# Side-chain replacements in a minibinder for a bacterial cyclic nucleotide-binding protein

The target is a cyclic nucleotide-binding protein from bacteria, possibly a single domain of it. The binding site spans a loop-rich surface and a neighbouring helical stretch near the C-terminus.

Target sequence: MALDDDIALLARVPLFASLGGEPVRLLAFSAETRFLRAGDVLFKEGQAADCGYVIGEGRISLTNDGGLTDHLAGPGSLIGEMALIIETLRPATATARDPVTVLRIPRALFRRVLTEFPDAAQRVHEDFREKMRATTADLLRVGRLFERG

Starting binder, 72 residues in four helices: MEELLNKLEKKYNESKDPAEKFVLLLSIIILKVIKELGLPGDEFEEAIYYLFKNFSPEKAAKIFQSVAPRFI

Predicted starting complex, target first:
């Protein structure tokens, strides 16, 4: 993909949009494009994760052993967002459902961008802070709704 | 926080139940993000305890998927 197309794609991702134009251009310039055929596995559940992926074209299904999740992600989606922040394992297997193009964003690249742009890093930190608080509250709220009473 | 994280990682490595492993791994991921960002973890620790006490692993997994799909 052309660099301008990659910039536009990354700007659609809320996490990257909050960084601003210059950080997004650095990500787009440095990211690696990958192509998958339908049925190709991008990563398997339990594998070490060192990167996230932004879908440019096609759809990827996220599944786990036992069928507990079956989420279909399309263009503009960021898969493996937390792997940009921490060392972790993949909680699901990512399989291409049709021909897929992704931009690979290594954790090291994301960290370099945050180092190079401290104001953007502060915005990302505050965004995650609020999302973690909201997630915790929602787990308790939704859990109580799931009880049969 | 470090004590709970170590306990969850041990249980994840020992578990043979896919649903339990999924919930444990998501809990570990969120705790690690909280730790990395220097955020207080008390409320999330309480949420984990509540979920494991009150739900089967399968139901807890659905709750996580409903609330926090971006962690998958």
């Amino acid at each position: 993909m052309a660099l301008d197309d990659d910039i536009a794609l990354l700007a659609r991702v809320p996490l990257f949009a909050s960084l601003g134009g210059e950080p997004v251009r650095l990500l787009a310039f440095s990211a690696e494009t990958r192509f998958l055929r339908a049925g190709d596995v991008l990563f398997k559940e339990g594998q070490a994760a060192d990167c996230g992926y932004v879908i440019g074209e096609g759809r990827i299904s996220l599944t786990n052993d036992g069928g507990l999740t079956d989420h279909l992600a399309g263009p503009g989606s960021l898969i493996g967002e937390m792997a940009l922040i921490i060392e972790t394992l993949r909680p699901a297997t990512a399989t291409a459902r049709d021909p897929v193009t992704v931009l690979r964003i290594p954790r090291a690249l994301f960290r370099r961008v945050l180092t190079e742009f401290p104001d953007a890093a502060q915005r990302v930190h505050e965004d995650f802070r609020e999302k973690m608080r909201a997630t915790t509250a929602d787990l308790l709220r939704v859990g109580r709704l799931f009880e049969r009473g | 926080m470090e004590e709970l994280l170590n306990k969850l990682e041990k249980k994840y490595n020992e578990s043979k139940d896919p649903a339990e492993k999924f919930v444990l791994l998501l809990s570990i991921i969120i705790l690690k993000v909280i730790k990395e960002l220097g955020l207080p973890g008390d409320e999330f620790e309480e949420a984990i305890y509540y979920l494991f006490k009150n739900f089967s692993p399968e139901k807890a997994a659905k709750i996580f998927q409903s609330v926090a799909p971006r962690f998958i």

All structures and binding outcomes here come from calculation, and none from measurement. Replacements always refer to the binder, and each design is built on and compared with the baseline, the best design so far.

## Contacts around the rim

F55S + S66T improves predicted binding. Shrinking loop residue 55 gives up aromatic packing on target G143, F146 and E147, while threonine's extra methyl group lets position 66 in helix 4 reach target V142. Binder K59 and K62 also gain contacts with target F146. These gains may outweigh the loss, although neither replacement is isolated. Both enter the baseline.

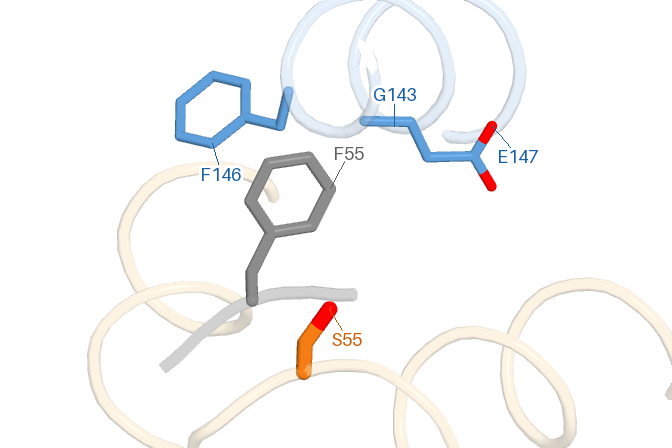
F55S beside target G143, F146 and E147, with the old side chain gray, the new one orange and target residues blue, as in all close-ups. Throughout, dashed lines are the polar contacts of just the one model drawn; the text goes by what most predictions agree on, which may be fewer bonds.

K21R + L39F leaves predicted binding unchanged, and the baseline stays. Position 21 in helix 2 makes no lasting target contact with either cation. In the loop after that helix, F39 meets the same target residues as leucine, R129 and M132.

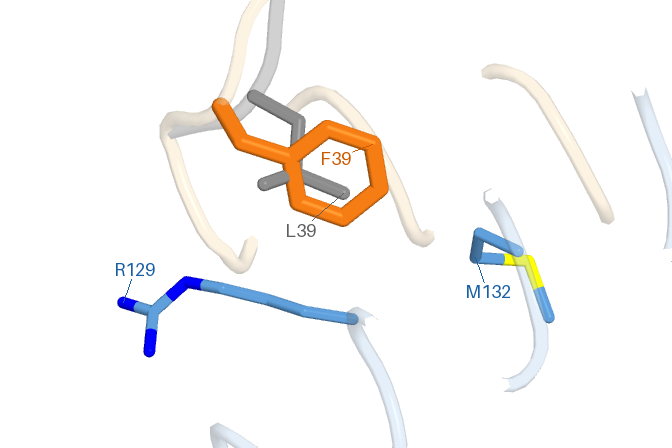
L39F with target R129 and M132.

With F22N + I30L, both in helix 2, predicted binding is again about level. The amide of N22 adds a hydrogen bond to target N64 and stays against target L68, while L30 loosens isoleucine's packing on target T135. The gain and loss may cancel, and neither replacement is kept.

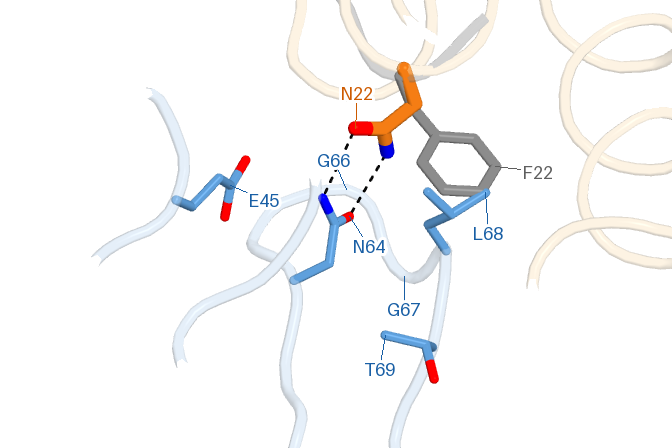
F22N near target N64, L68 and T69.

## Along the target's C-terminal helical stretch

L37M + A47V is favored by the calculation and becomes the baseline. At the end of helix 2, M37 lies against target H125, F128 and R129 as leucine did, but its backbone hydrogen bond moves from H125 to R129. V47 in helix 3 still meets target L140. Flexible methionine or bulkier valine may fit more closely, but the contacts do not settle the reason.

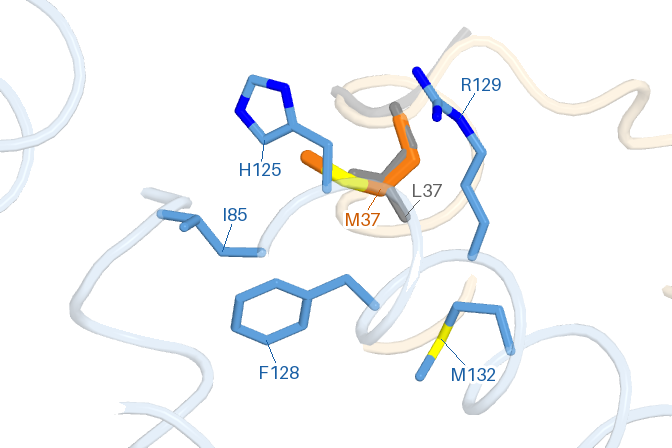
L37M among target H125, F128 and R129.

For I34L + F44Y, predicted binding is reduced, so the pair is dropped. Position 34 in helix 2 keeps its contact with target M132. In helix 3, Y44 retains target L139 but loses T136, and its hydroxyl gains no hydrogen bond to the target. An unpaired polar group could be costly on this largely nonpolar surface.

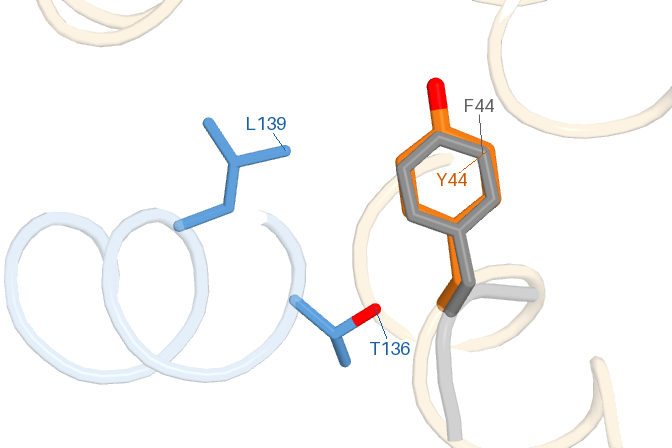
F44Y beside target T136 and L139.

M37I + K59R + F64I + I72A is strongly disfavored by the calculation. Branched I37 trades target H125 for M132, and R59 loses a hydrogen bond to the backbone of target F146. I64 in helix 4 only grazes target L139, where phenylalanine sat firmly. Terminal A72 keeps its backbone hydrogen bond with target G80 but is too short to reach L62 and T69. Lost nonpolar packing at several places is a plausible cause, and the baseline is retained.

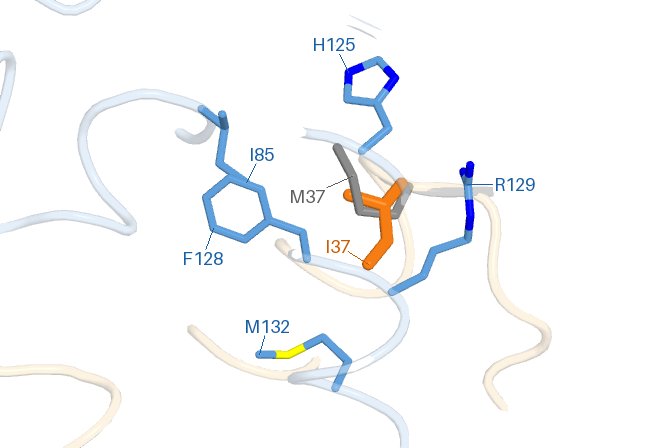
M37I with target H125, F128, R129 and M132.

## The binder's C-terminal end and the target's loops

V47A + K62H + R70N + I72L also reduces predicted binding and is set aside. A47 still meets target L140 and adds L139, while L72 adds target P91. In helix 4, however, H62 leaves target F146. Short, neutral N70 loses arginine's salt bridge to target D138, hydrogen bond to T135 and packing on K131. These helix 4 losses are the likeliest explanation.

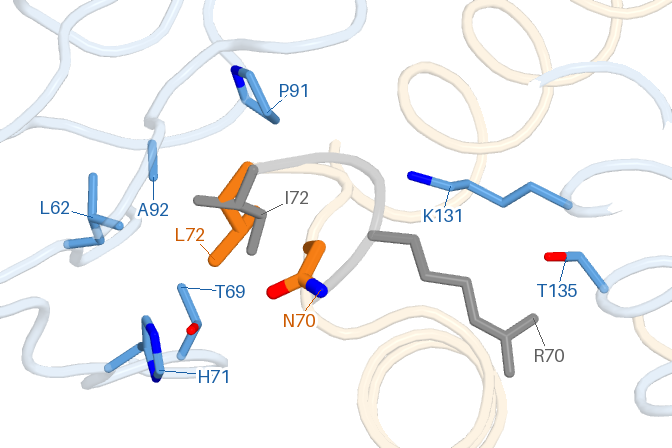
I72L and R70N with target L62, T69, P91, K131 and T135.

A19M + L39Q makes no clear difference to predicted binding. The longer M19 in helix 2 rests on target L68, which alanine hardly reaches. Q39 stays against target R129 and adds a hydrogen bond to its backbone. Position 39 thus appears to tolerate a polar group, but the pair is not adopted.

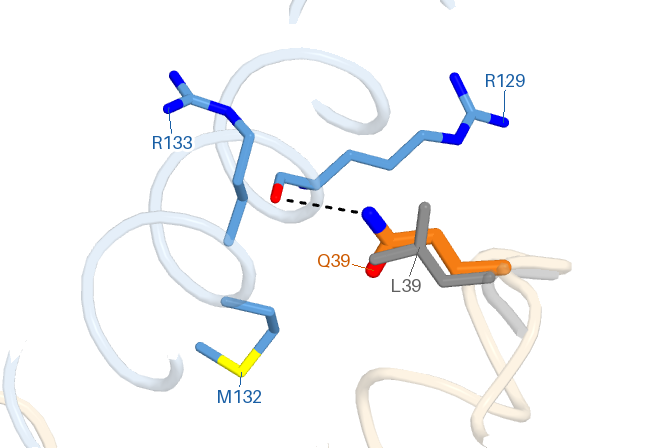
L39Q near target R129, M132 and R133.

Predicted binding is also unchanged by K59E + I72L. The charge reversal at 59 removes all steady contact with target F146, while L72 adds target H71 and P91 to the contacts isoleucine makes. The effects may be small or may offset each other, and the baseline stands.

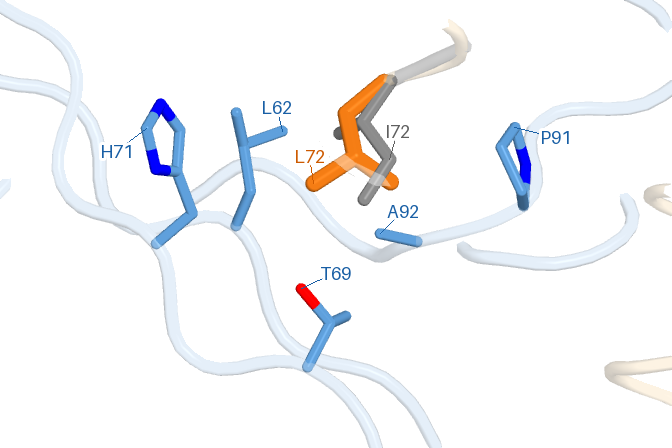
I72L among target L62, T69, H71 and P91.

I29Q + I34F + K59E + V67I is neither favored nor disfavored by the calculation. In helix 2, Q29 exchanges packing on target M82 for contact with I86 and hydrogen bonds to T88 and the L89 backbone, which may compensate. F34 stays on target M132, E59 largely lets go of target F146, and I67 in helix 4 adds target D138. None is carried forward.

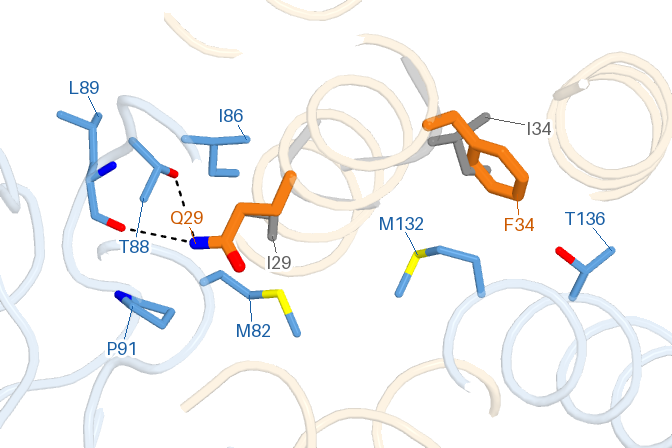
I29Q and I34F with target M82, I86, T88, L89 and M132.

V67I + I72L gives essentially the same predicted binding as the baseline, which remains. I67 touches target T135 and L139 just as valine does, and L72 again reaches target H71 and P91. Both positions seem to accept a similar aliphatic side chain without clear benefit.

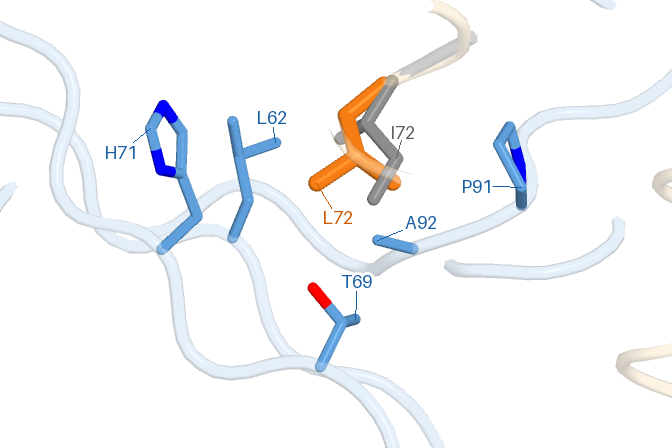
I72L beside target L62, T69, H71 and P91.

With A19R + Q65A, predicted binding holds steady. The long R19 side chain settles against target L68, while A65 in helix 4 gives up glutamine's packing and hydrogen bond to that residue's backbone. One contact may stand in for the other, and neither replacement is kept.

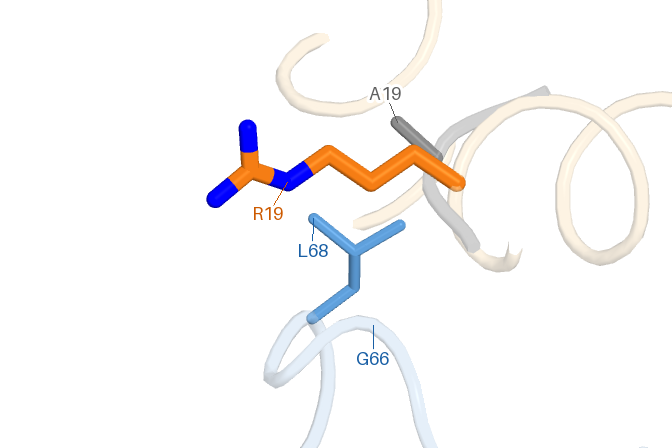
A19R near target G66 and L68.

## Loops and helices across the binding face

L39F + E45M + S55F + I72L improves predicted binding, and all four join the baseline. F39 meets target H125, F128, R129 and M132, where leucine meets only R129. The restored F55 again covers target G143, F146 and E147, and L72 adds target H71 and P91. Position 45 in helix 3 has no steady target contact before or after.

Broader nonpolar packing probably helps, though no single replacement can be credited. L39F and I72L each appear earlier in designs with no gain, and F39 is now next to binder M37, which may alter its fit. The result also suggests that the first improvement did not depend on serine at 55.

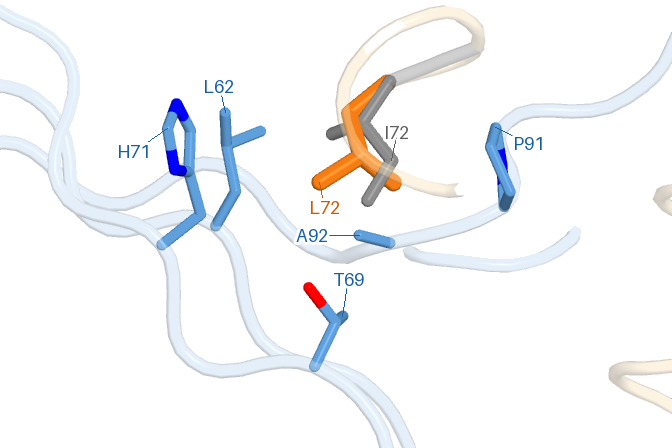
I72L with target L62, T69, H71 and P91.

A19D + I34W + F64D + R70F sharply reduces predicted binding and is discarded. D19 forms hydrogen bonds to target N64 and the L68 backbone, and W34 adds target T136 to its M132 contact. D64 abandons target L139 for L68 and a hydrogen bond to T69. F70 lies against target E81, M82, F128 and K131 but cannot keep arginine's bonds to T135 and D138. The new contacts apparently fail to repay a lost hydrophobic contact and salt bridge, and the bulk of W34 may also be costly.

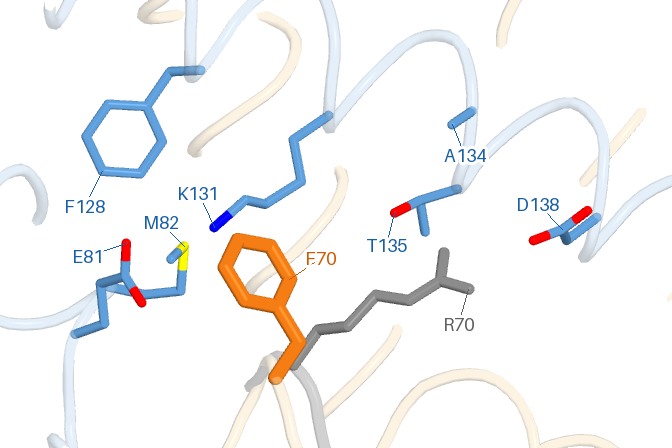
R70F among target E81, M82, F128, K131, T135 and D138.

K7E + K35R + Y50W + L51I leaves predicted binding where it was, and the baseline too. Positions 7 and 35, in helices 1 and 2, make no persistent target contact. In helix 3, W50 adds packing on target R144 but loses tyrosine's hydrogen bonds to E147 and the G143 backbone, perhaps an even trade. Position 51 only brushes target L139 either way.

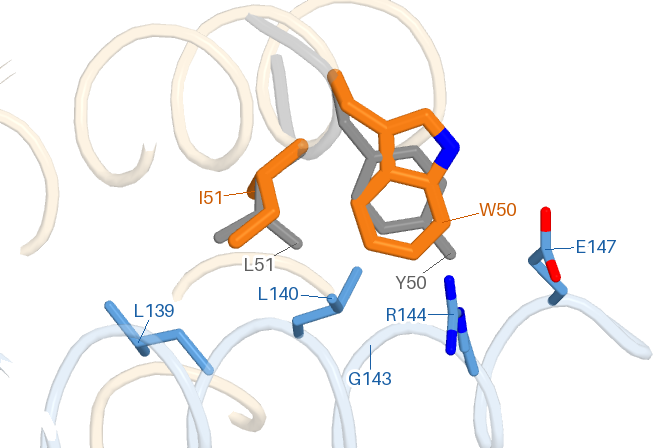
Y50W and L51I with target L139, L140, G143, R144 and E147.

The calculation shows no preference for or against P18Q + V67I, which is not retained. At the start of helix 2, position 18 shifts from target D65 to neighbouring G66. I67 keeps valine's contacts with target T135 and L139, consistent with room for one more carbon.

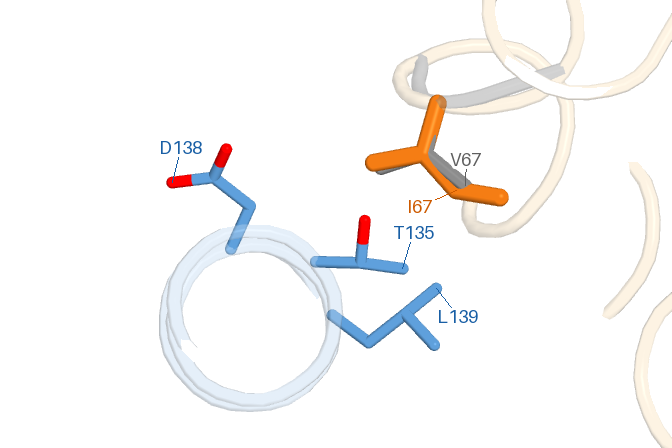
V67I beside target T135, D138 and L139.

M37F + F55Q + A61G + Q65G is disfavored by the calculation, so the baseline holds. F37 preserves methionine's contacts with target I85, H125 and F128. Q55 loses the ring's packing on target G143 and F146 and only skims E147. Both glycines nearly lose touch with target L68, and position 65 forfeits its hydrogen bond. Since serine at 55 and alanine at 65 are tolerated in earlier designs, the cost may be cumulative or may reflect two glycines loosening helix 4.

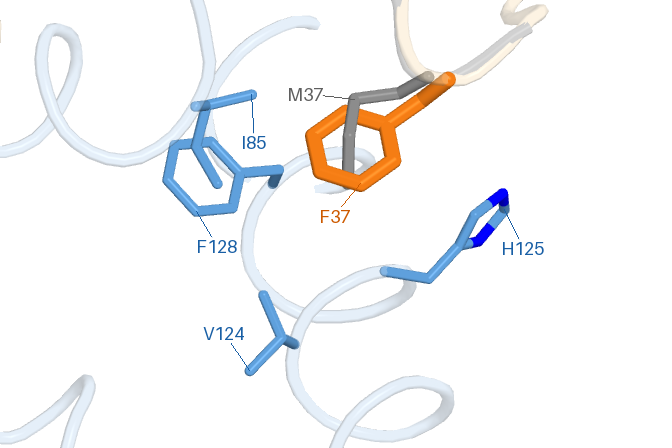
M37F with target I85, H125 and F128.

F44M + V67H reduces predicted binding by a large margin and is not adopted. M44 keeps target T136 and adds T135 and L139. H67 leaves target T135, stays on L139, reaches V142 and forms a hydrogen bond with D138, while binder R70 loses its salt bridge to that aspartate. A bulky polar ring may fit poorly where valine and isoleucine suit, though losing the aromatic ring at 44 could also contribute.

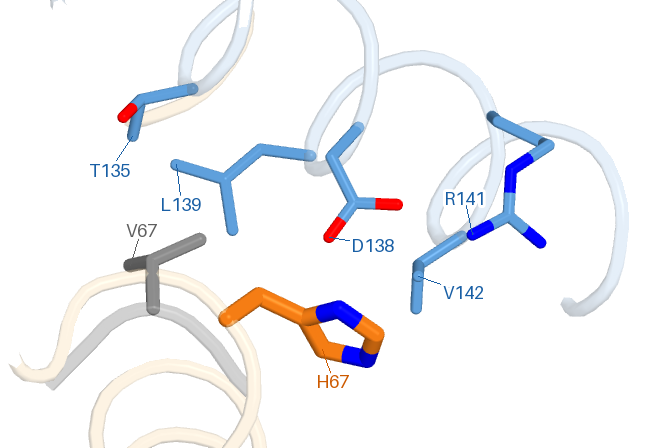
V67H among target T135, D138, L139 and V142.

## What the predictions favor at this site

The best design is the last baseline, L37M + L39F + E45M + A47V + S66T + I72L relative to the start. Its predicted binding is greatly improved, and its interface is modelled with confidence.

Final sequence: MEELLNKLEKKYNESKDPAEKFVLLLSIIILKVIKEMGFPGDEFMEVIYYLFKNFSPEKAAKIFQTVAPRFL

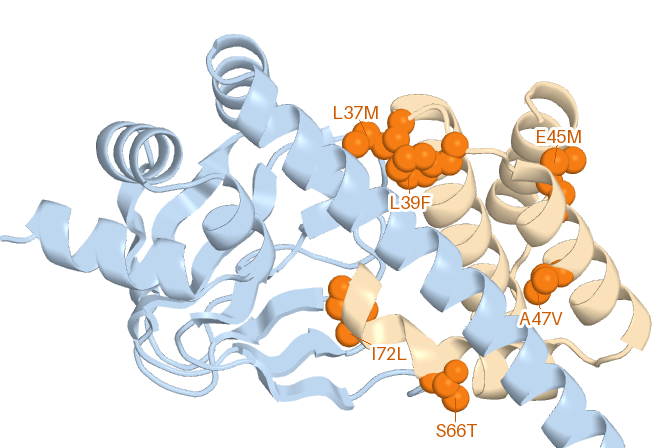
The final complex, with the target pale blue, the binder pale orange and side chains that differ from the start as orange spheres.

The predictions favor broad nonpolar coverage of the target's helical stretch, though these preferences are inferred from grouped replacements. Binder M37 and F39 cover target H125 to M132. Binder F44, V47, F64 and valine or isoleucine at 67 cover target T135 to L140, while binder T66, F55 and an aromatic residue at 50 extend the contact toward target E147. Binder V33 and F71 meet target M82 and M132 throughout and are never replaced.

At the binder's C-terminal end, the calculations favor arginine at 70, paired with target D138 and T135, and leucine or isoleucine at 72 against target L62 and T69. Binder positions 18, 19, 22, 29 and 59 appear more permissive.

Predicted binding falls in every design that replaces binder F44, F64 or R70, and in those with histidine at 67, alanine at 72 or two glycines in helix 4, so these changes are best avoided. An extra hydrogen bond does not reliably help, especially when it displaces nonpolar packing or the salt bridge.